# Fitting a nanobody to a bacterial lysozyme inhibitor

How can a binder cover oily side chains without stranding the charged ones beside them? That is the problem posed by this site, where a helical stretch carrying both kinds lies next to strands and a polar loop. The target is an inhibitor of vertebrate lysozyme family protein from an unclassified Roseateles, possibly a single domain of it.

Target sequence: MNLKNCLLRALFVLACSTSLSAHADYAWDLLKRPEFKSAYLKVLGPKASQSWIAKLLGPSEQATRTTIGGEEYIFANSCKPHACDTDNLAIAFGLVSKQVFVLLHEDSGTNVLFGAPPVAVKAEIEAYYLKSFVAR

Starting nanobody (VHH): QVQLQESGGGLVQAGGSLRLSCAGSGRIFSTMSMAWFRQAPGKEREFVSSISPEENGAVYRDSVKGRFTIARDNAANAVYLQMNSLKPEDTAVYYCAAYNLELPLVYWGQGTQVTVSS

All structures and binding effects described here come from computer prediction, not from experiments. Residues are numbered sequentially along each chain, without an antibody numbering scheme. Edits always belong to the binder, and each mutant is built from and compared with the best design so far.

## The helical face and the CDR3 loop

Binder Val59 in CDR2 rests on target Ala123, Glu124 and Ala127. Leu101 in CDR3 sits among target Leu103, Glu126, Tyr129 and Leu130, with a backbone hydrogen bond to Asn111. What happens with V59Q and L101R?

Prediction: Predicted affinity falls sharply, and the binder cannot be placed reliably. Both edits put polar groups where hydrocarbon met the target, and either could be responsible.

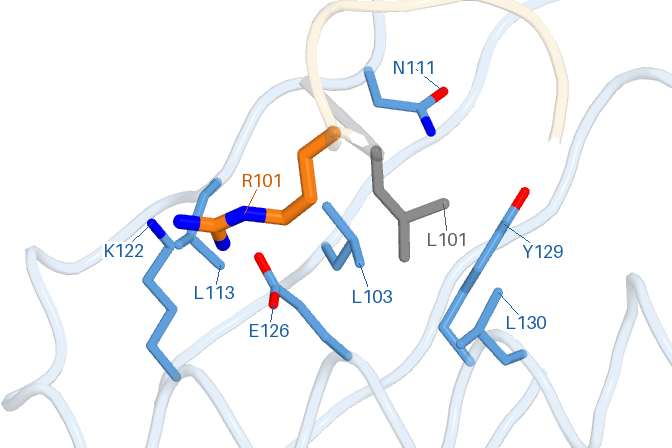
L101R, overlaid on the earlier pose near target Leu103, Tyr129 and Leu130, with the old side chain gray, the new one orange and target residues blue. Each close-up shows one of several predicted models, with close polar atoms joined by dashes; the text counts only contacts that most of the models share.

In CDR3, binder Pro104 leans on target Thr110, and Val106 on target Val134. How do P104S and V106W fare?

Prediction: Computed binding is essentially unchanged. The serine only grazes target Thr110 and Asn111, while the tryptophan covers Leu130 and Val134. Binder Phe47 also reaches target Leu130, but Leu101 loses target Tyr129, so gains and losses may cancel.

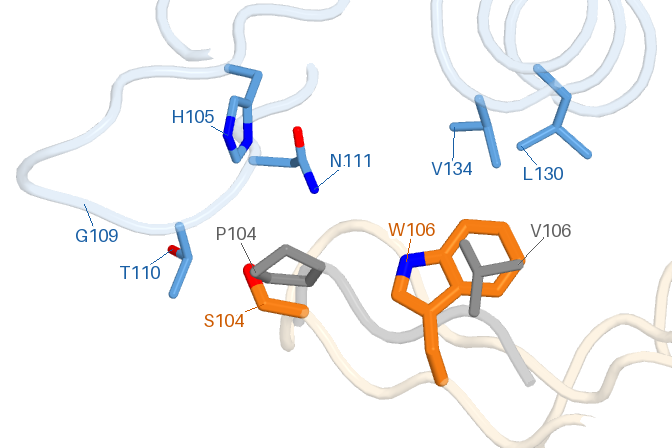
P104S and V106W beside target Thr110, Asn111, Leu130 and Val134.

What if the same two residues, against target Thr110 and Val134, receive P104L and V106I?

Prediction: The pair is computed to be unfavorable. The leucine meets target His105 and Gly109 instead of Thr110, and the isoleucine stays on Val134. Leucine may suit this polar loop poorly, though the contacts show no clear fault.

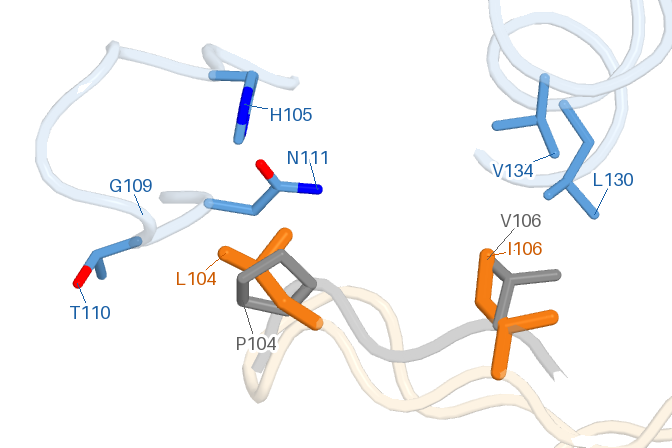
P104L and V106I near target His105, Gly109 and Val134.

Binder Ser33 in CDR1 brushes target Glu126, Val59 lies on target Ala123, Glu124 and Ala127, and Tyr99 in CDR3 covers target Glu126 and Leu130. What do S33D, V59I and Y99K do?

Prediction: They are predicted to destabilize the complex severely, leaving no dependable binding geometry. Aspartate could repel target Glu126, and lysine gives up the ring over Leu130, but the effects cannot be separated.

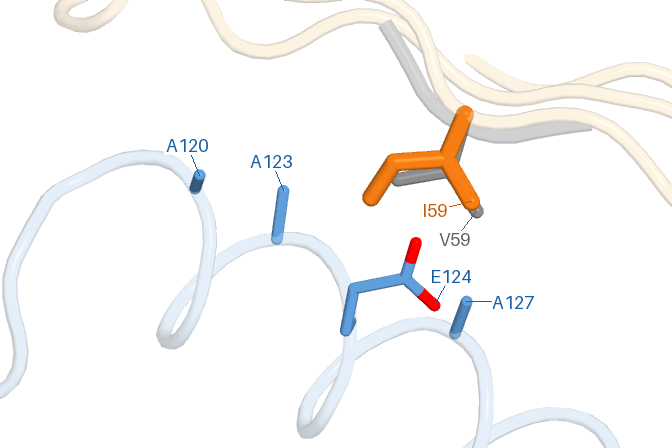
V59I, overlaid on the earlier pose near target Ala123, Glu124 and Ala127.

## CDR2 and CDR3 along the helix

Binder Glu55 in CDR2 skims target Val119, while Val59 occupies the patch around target Ala123 and Ala127. How does a mutant with E55L and V59H compare?

Prediction: Predicted affinity falls. The binder shifts position, and the leucine finds no lasting partner. The histidine touches target Ala123 and hydrogen-bonds to Glu124 but leaves Ala127, suggesting that the new bond does not make up for the altered fit.

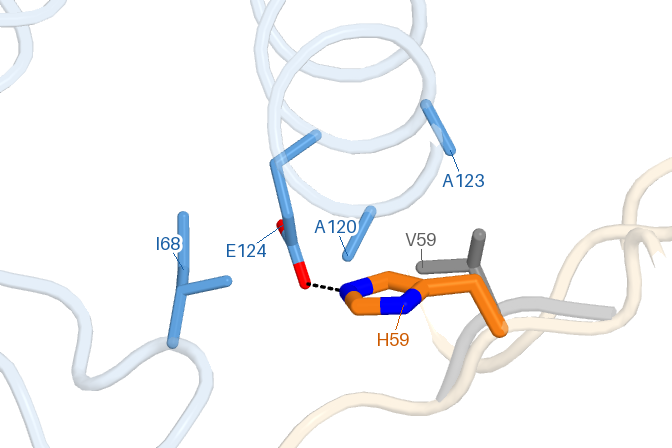
V59H near target Ala123 and Glu124, with the old binder overlaid on the new pose.

Binder Tyr99 covers target Glu126 and Leu130, and Pro104 meets target Thr110. What follows from Y99G and P104A?

Prediction: This mutant is computed to be strongly unfavorable. The glycine makes no consistent contact, and the alanine only brushes target Asn111. Since serine at 104 was tolerated in another pairing, removing the ring from target Leu130 is the likelier cause.

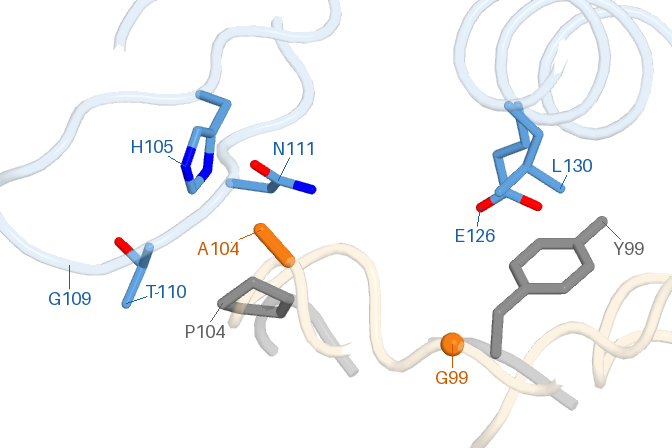
Y99G and P104A near target Asn111, Glu126 and Leu130.

Binder Gly57 in CDR2 lightly contacts target Val119 and Ala123, and Leu101 fills the pocket between target Leu103 and Tyr129. What is the effect of G57V and L101M?

Prediction: Predicted affinity rises, and this becomes the best design so far. The valine settles on target Ala123, while the methionine keeps the leucine's contacts. Binder Glu44 gains a salt bridge to target Arg136, and Glu55 moves against target Val119. Added nonpolar contact at 57 is a plausible reason, though it is not tested alone.

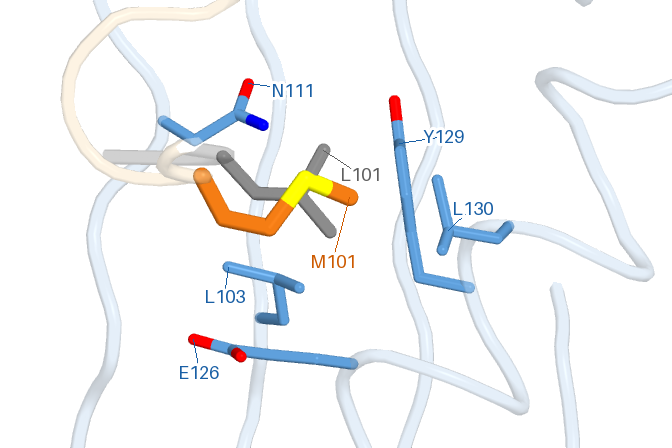
L101M among target Leu103, Asn111, Glu126, Tyr129 and Leu130.

Binder Tyr99 now rests on target Leu130, and Met101 contacts target Leu103, Glu126, Tyr129 and Leu130. What about Y99F with the reversion M101L?

Prediction: The pair is predicted to stabilize the complex, and both edits are kept. The phenylalanine stays on target Leu130, and the leucine meets Leu103, Lys122 and Glu126, retaining the bond to Asn111. Binder Ser33 hydrogen-bonds to target Glu126, and framework Phe37 and Trp108 reach target Val134, although the Glu44 salt bridge goes. Losing the hydroxyl may make the ring easier to bury. With Leu101 restored, the computed gain over the start belongs jointly to G57V and Y99F.

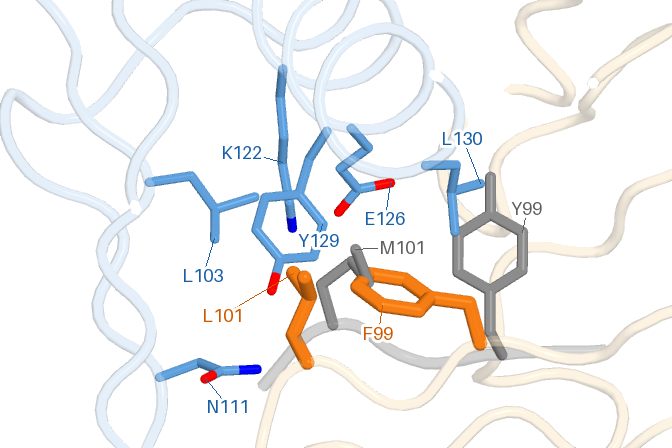
Y99F and M101L beside target Leu103, Lys122, Glu126 and Leu130.

## The rim of the interface

Binder Met32 in CDR1 and Ala58 in CDR2 have no regular target partners, while Val106 touches target Val134. What do M32L, A58E and V106I bring?

Prediction: Predicted affinity holds level, so the edits are not kept. Positions 32 and 58 remain out of contact, and the isoleucine stays on target Val134. A few contacts appear elsewhere as binder Ser33 loses its hydrogen bond, probably an even trade.

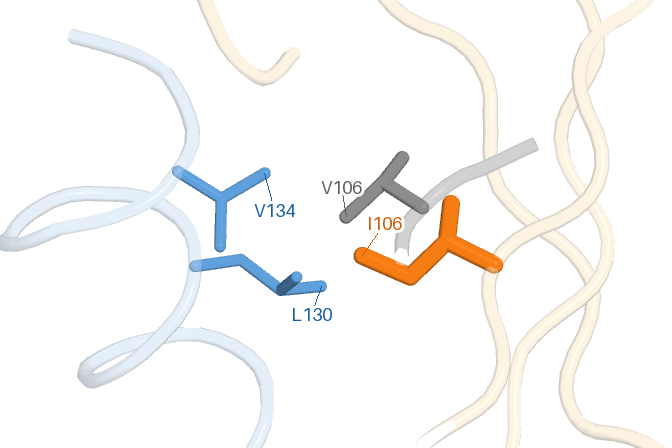
V106I next to target Leu130 and Val134.

Binder Glu55 lies against target Val119, Pro104 grazes target His105, and Val106 meets target Val134. How do E55G, P104D and V106I turn out?

Prediction: The mutant is computed to be about neutral and is set aside. The glycine loses contact, the aspartate skims target His105 and Asn111, and the isoleucine only brushes Leu130 and Val134. Binder Glu102 gains a salt bridge to target Lys122, and Leu101 regains target Tyr129 and Leu130, perhaps offsetting contacts lost by binder Ser33, Phe37 and Glu54.

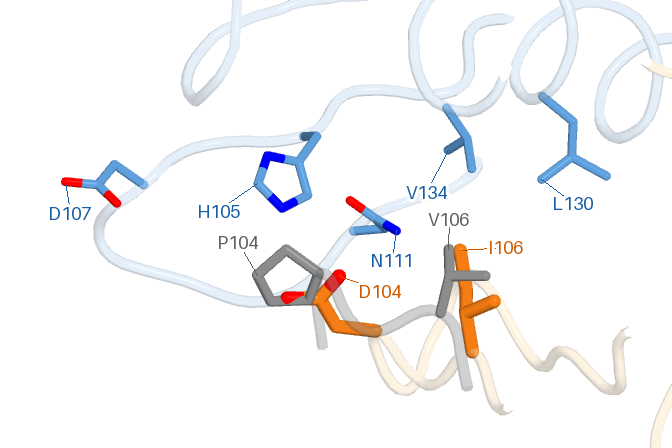
P104D and V106I near target His105, Asn111 and Val134.

## Around target Leu130 and Glu126

Binder Phe99 covers target Leu130, and its neighbor Asn100 makes no persistent contact. What happens with F99Q and N100T?

Prediction: Predicted affinity drops. The glutamine only skims target Asn111, Tyr129 and Leu130, the threonine grazes Asn111, and binder Leu101 loses target Glu126. A flexible amide is probably a poor substitute for a broad nonpolar ring.

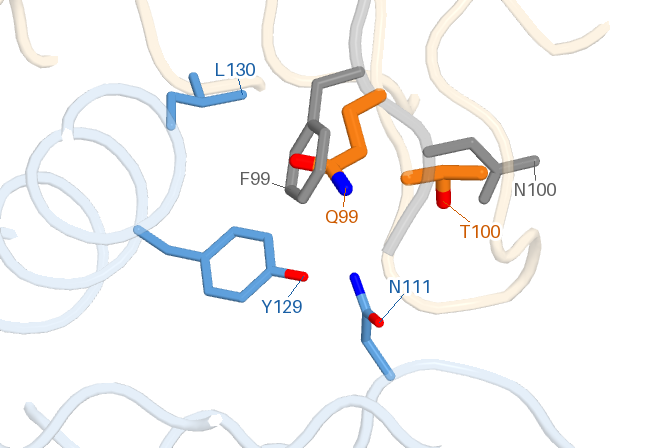
F99Q and N100T near target Asn111, Tyr129 and Leu130.

Binder Ala35 in CDR1 brushes target Leu130, Leu101 contacts target Leu103, Lys122 and Glu126, and the binder's own Leu103 grazes target Asn111. What comes of A35L, L101T and L103I?

Prediction: The edits are predicted to destabilize the complex greatly. The threonine retains only target Leu103 and the Asn111 bond, and the isoleucine loses contact. The new leucine reaches target Leu130, but binder Phe47 leaves that residue and Phe37 leaves target Val134. Crowding at 35 and an underfilled pocket at 101 may both contribute.

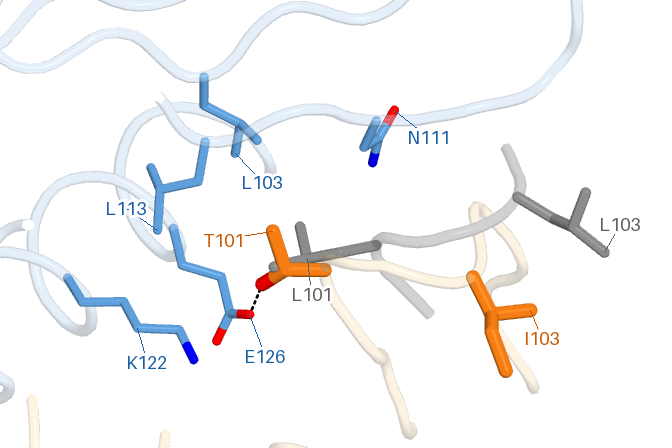
L101T and L103I near target Leu103, Asn111, Lys122 and Glu126.

With binder Phe99 on target Leu130 and Leu101 against target Leu103, Lys122 and Glu126, how do F99M and L101I compare?

Prediction: They are computed to be unfavorable. The methionine still meets target Leu130, and the isoleucine keeps Leu103, Glu126 and the Asn111 bond but loses Lys122. Binder Phe37 slips off target Val134. Both replacements are hydrophobic, so shape seems to matter too.

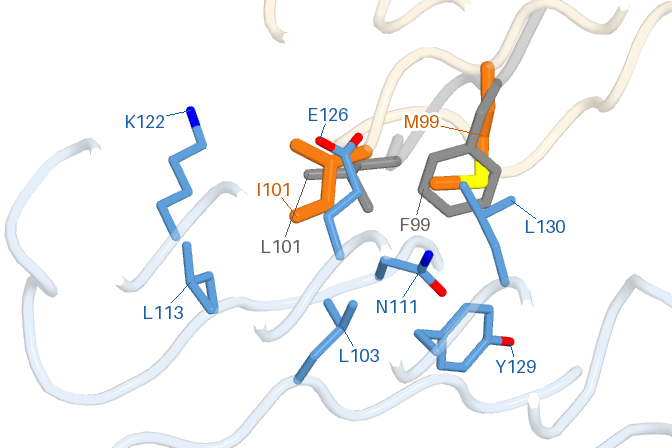
F99M and L101I among target Leu103, Lys122, Glu126 and Leu130.

Binder Ser33 hydrogen-bonds to target Glu126, while Ala35 and CDR2's Ser52 lightly touch target Leu130 and Ala123, respectively. What do S33N, A35R and S52F do?

Prediction: Predicted affinity falls steeply, and no trustworthy arrangement emerges. All three edits enlarge small residues facing the helix, so they may hold the surfaces apart. The arginine also brings charge to a nonpolar spot.

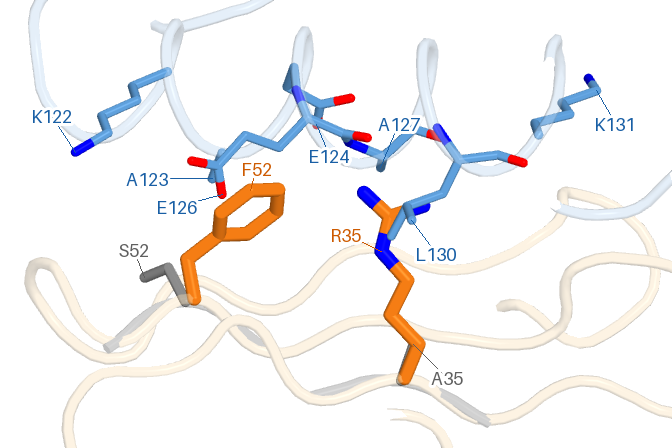
A35R and S52F, overlaid on the earlier pose near target Ala123, Glu126 and Leu130.

## CDR3 beside the target's loops

Binder Pro104 grazes target His105, and Val106 rests on target Val134. What is the effect of P104G and V106I?

Prediction: Computed binding stays about the same, and the mutant is not adopted. The glycine has no stable contact, the isoleucine remains on target Val134, and neighboring contacts reshuffle. Proline's rigidity appears dispensable here.

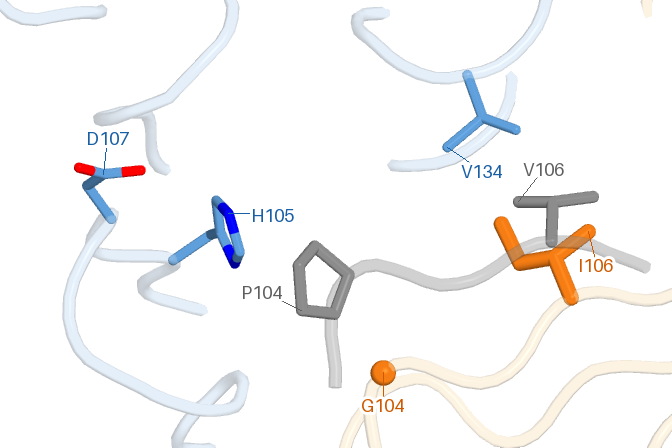
P104G and V106I near target His105, Asp107 and Val134.

Binder Ala58 is out of contact, Glu102 in CDR3 skims target Thr110 and Asn111, and Val106 meets target Val134. How do A58E, E102I and V106I fare?

Prediction: Predicted affinity rises, and all three carry into the best design so far. Ile102 lies against target Asn111 and forms a backbone-to-backbone hydrogen bond with it, while Glu58 stays free and Ile106 remains on target Val134. Binder Val57 gains target Val119 and Leu101 regains target Tyr129 and Leu130, though Ser33 loses its bond and Phe37 leaves target Val134.

A58E and V106I were neutral alongside M32L, which points to E102I without isolating it. Isoleucine's preference for an extended backbone may help the pairing.

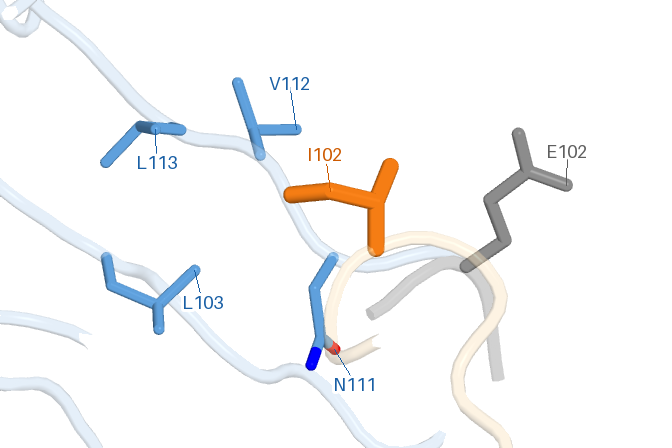
E102I beside target Leu103, Asn111, Val112 and Leu113.

Binder Ile102 bonds to target Asn111, and Pro104 now leans on that residue too. What follows from I102F and P104T?

Prediction: The pair is computed to be highly unfavorable. The phenylalanine spreads over target Leu103, Asn111, Leu113, Lys122 and Glu126 but lacks the backbone bond, while the threonine hydrogen-bonds to the backbone of target Gly109. Binder Leu101 loses target Leu103 and Leu130, and Trp108 loses target Val134. The ring may be competing for Leu101's pocket.

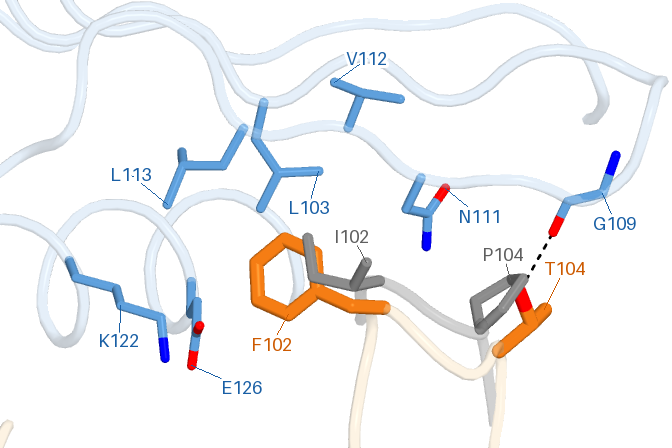
I102F and P104T near target Leu103, Gly109, Asn111 and Leu113.

## The whole interface

The best design overall carries G57V, A58E, Y99F, E102I and V106I. Its predicted binding is far better than that of the start, and its interface is modelled with confidence.

Final nanobody: QVQLQESGGGLVQAGGSLRLSCAGSGRIFSTMSMAWFRQAPGKEREFVSSISPEENVEVYRDSVKGRFTIARDNAANAVYLQMNSLKPEDTAVYYCAAFNLILPLIYWGQGTQVTVSS

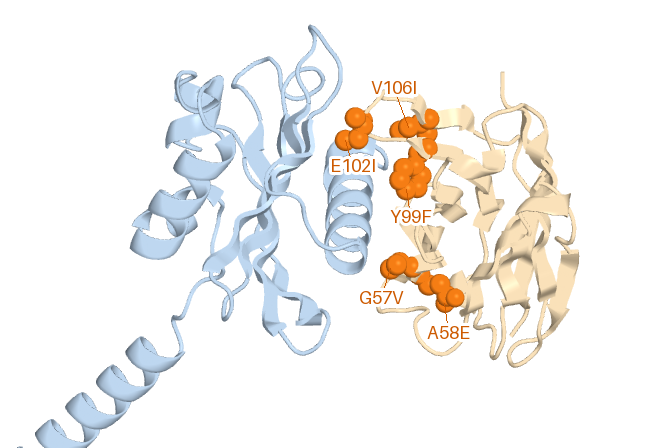
The final complex, with the target pale blue, the binder pale orange and side chains that differ from the start as orange spheres.

## What this target wants

The predictions favor a nonpolar core supported by backbone hydrogen bonds. At binder position 99 they favor an aromatic ring over target Leu130. At 101 they favor leucine or methionine in the pocket of target Leu103, Glu126, Tyr129 and Leu130, and at 102 isoleucine paired with target Asn111.

In CDR2, valines at 57 and 59 suit the target's alanine-rich helix face, while Glu54 forms a salt bridge with target Lys122. Framework Phe37, Phe47 and Trp108, with Ile106, cover the stretch from target Ala127 to Ala135. Positions 58, 104 and 106 appear more forgiving.

Although edits come in groups, the predictions argue against enlarging binder residues 33, 35 and 52, removing the ring at 99, placing polar side chains at 59 or 101, and putting a bulky ring at 102.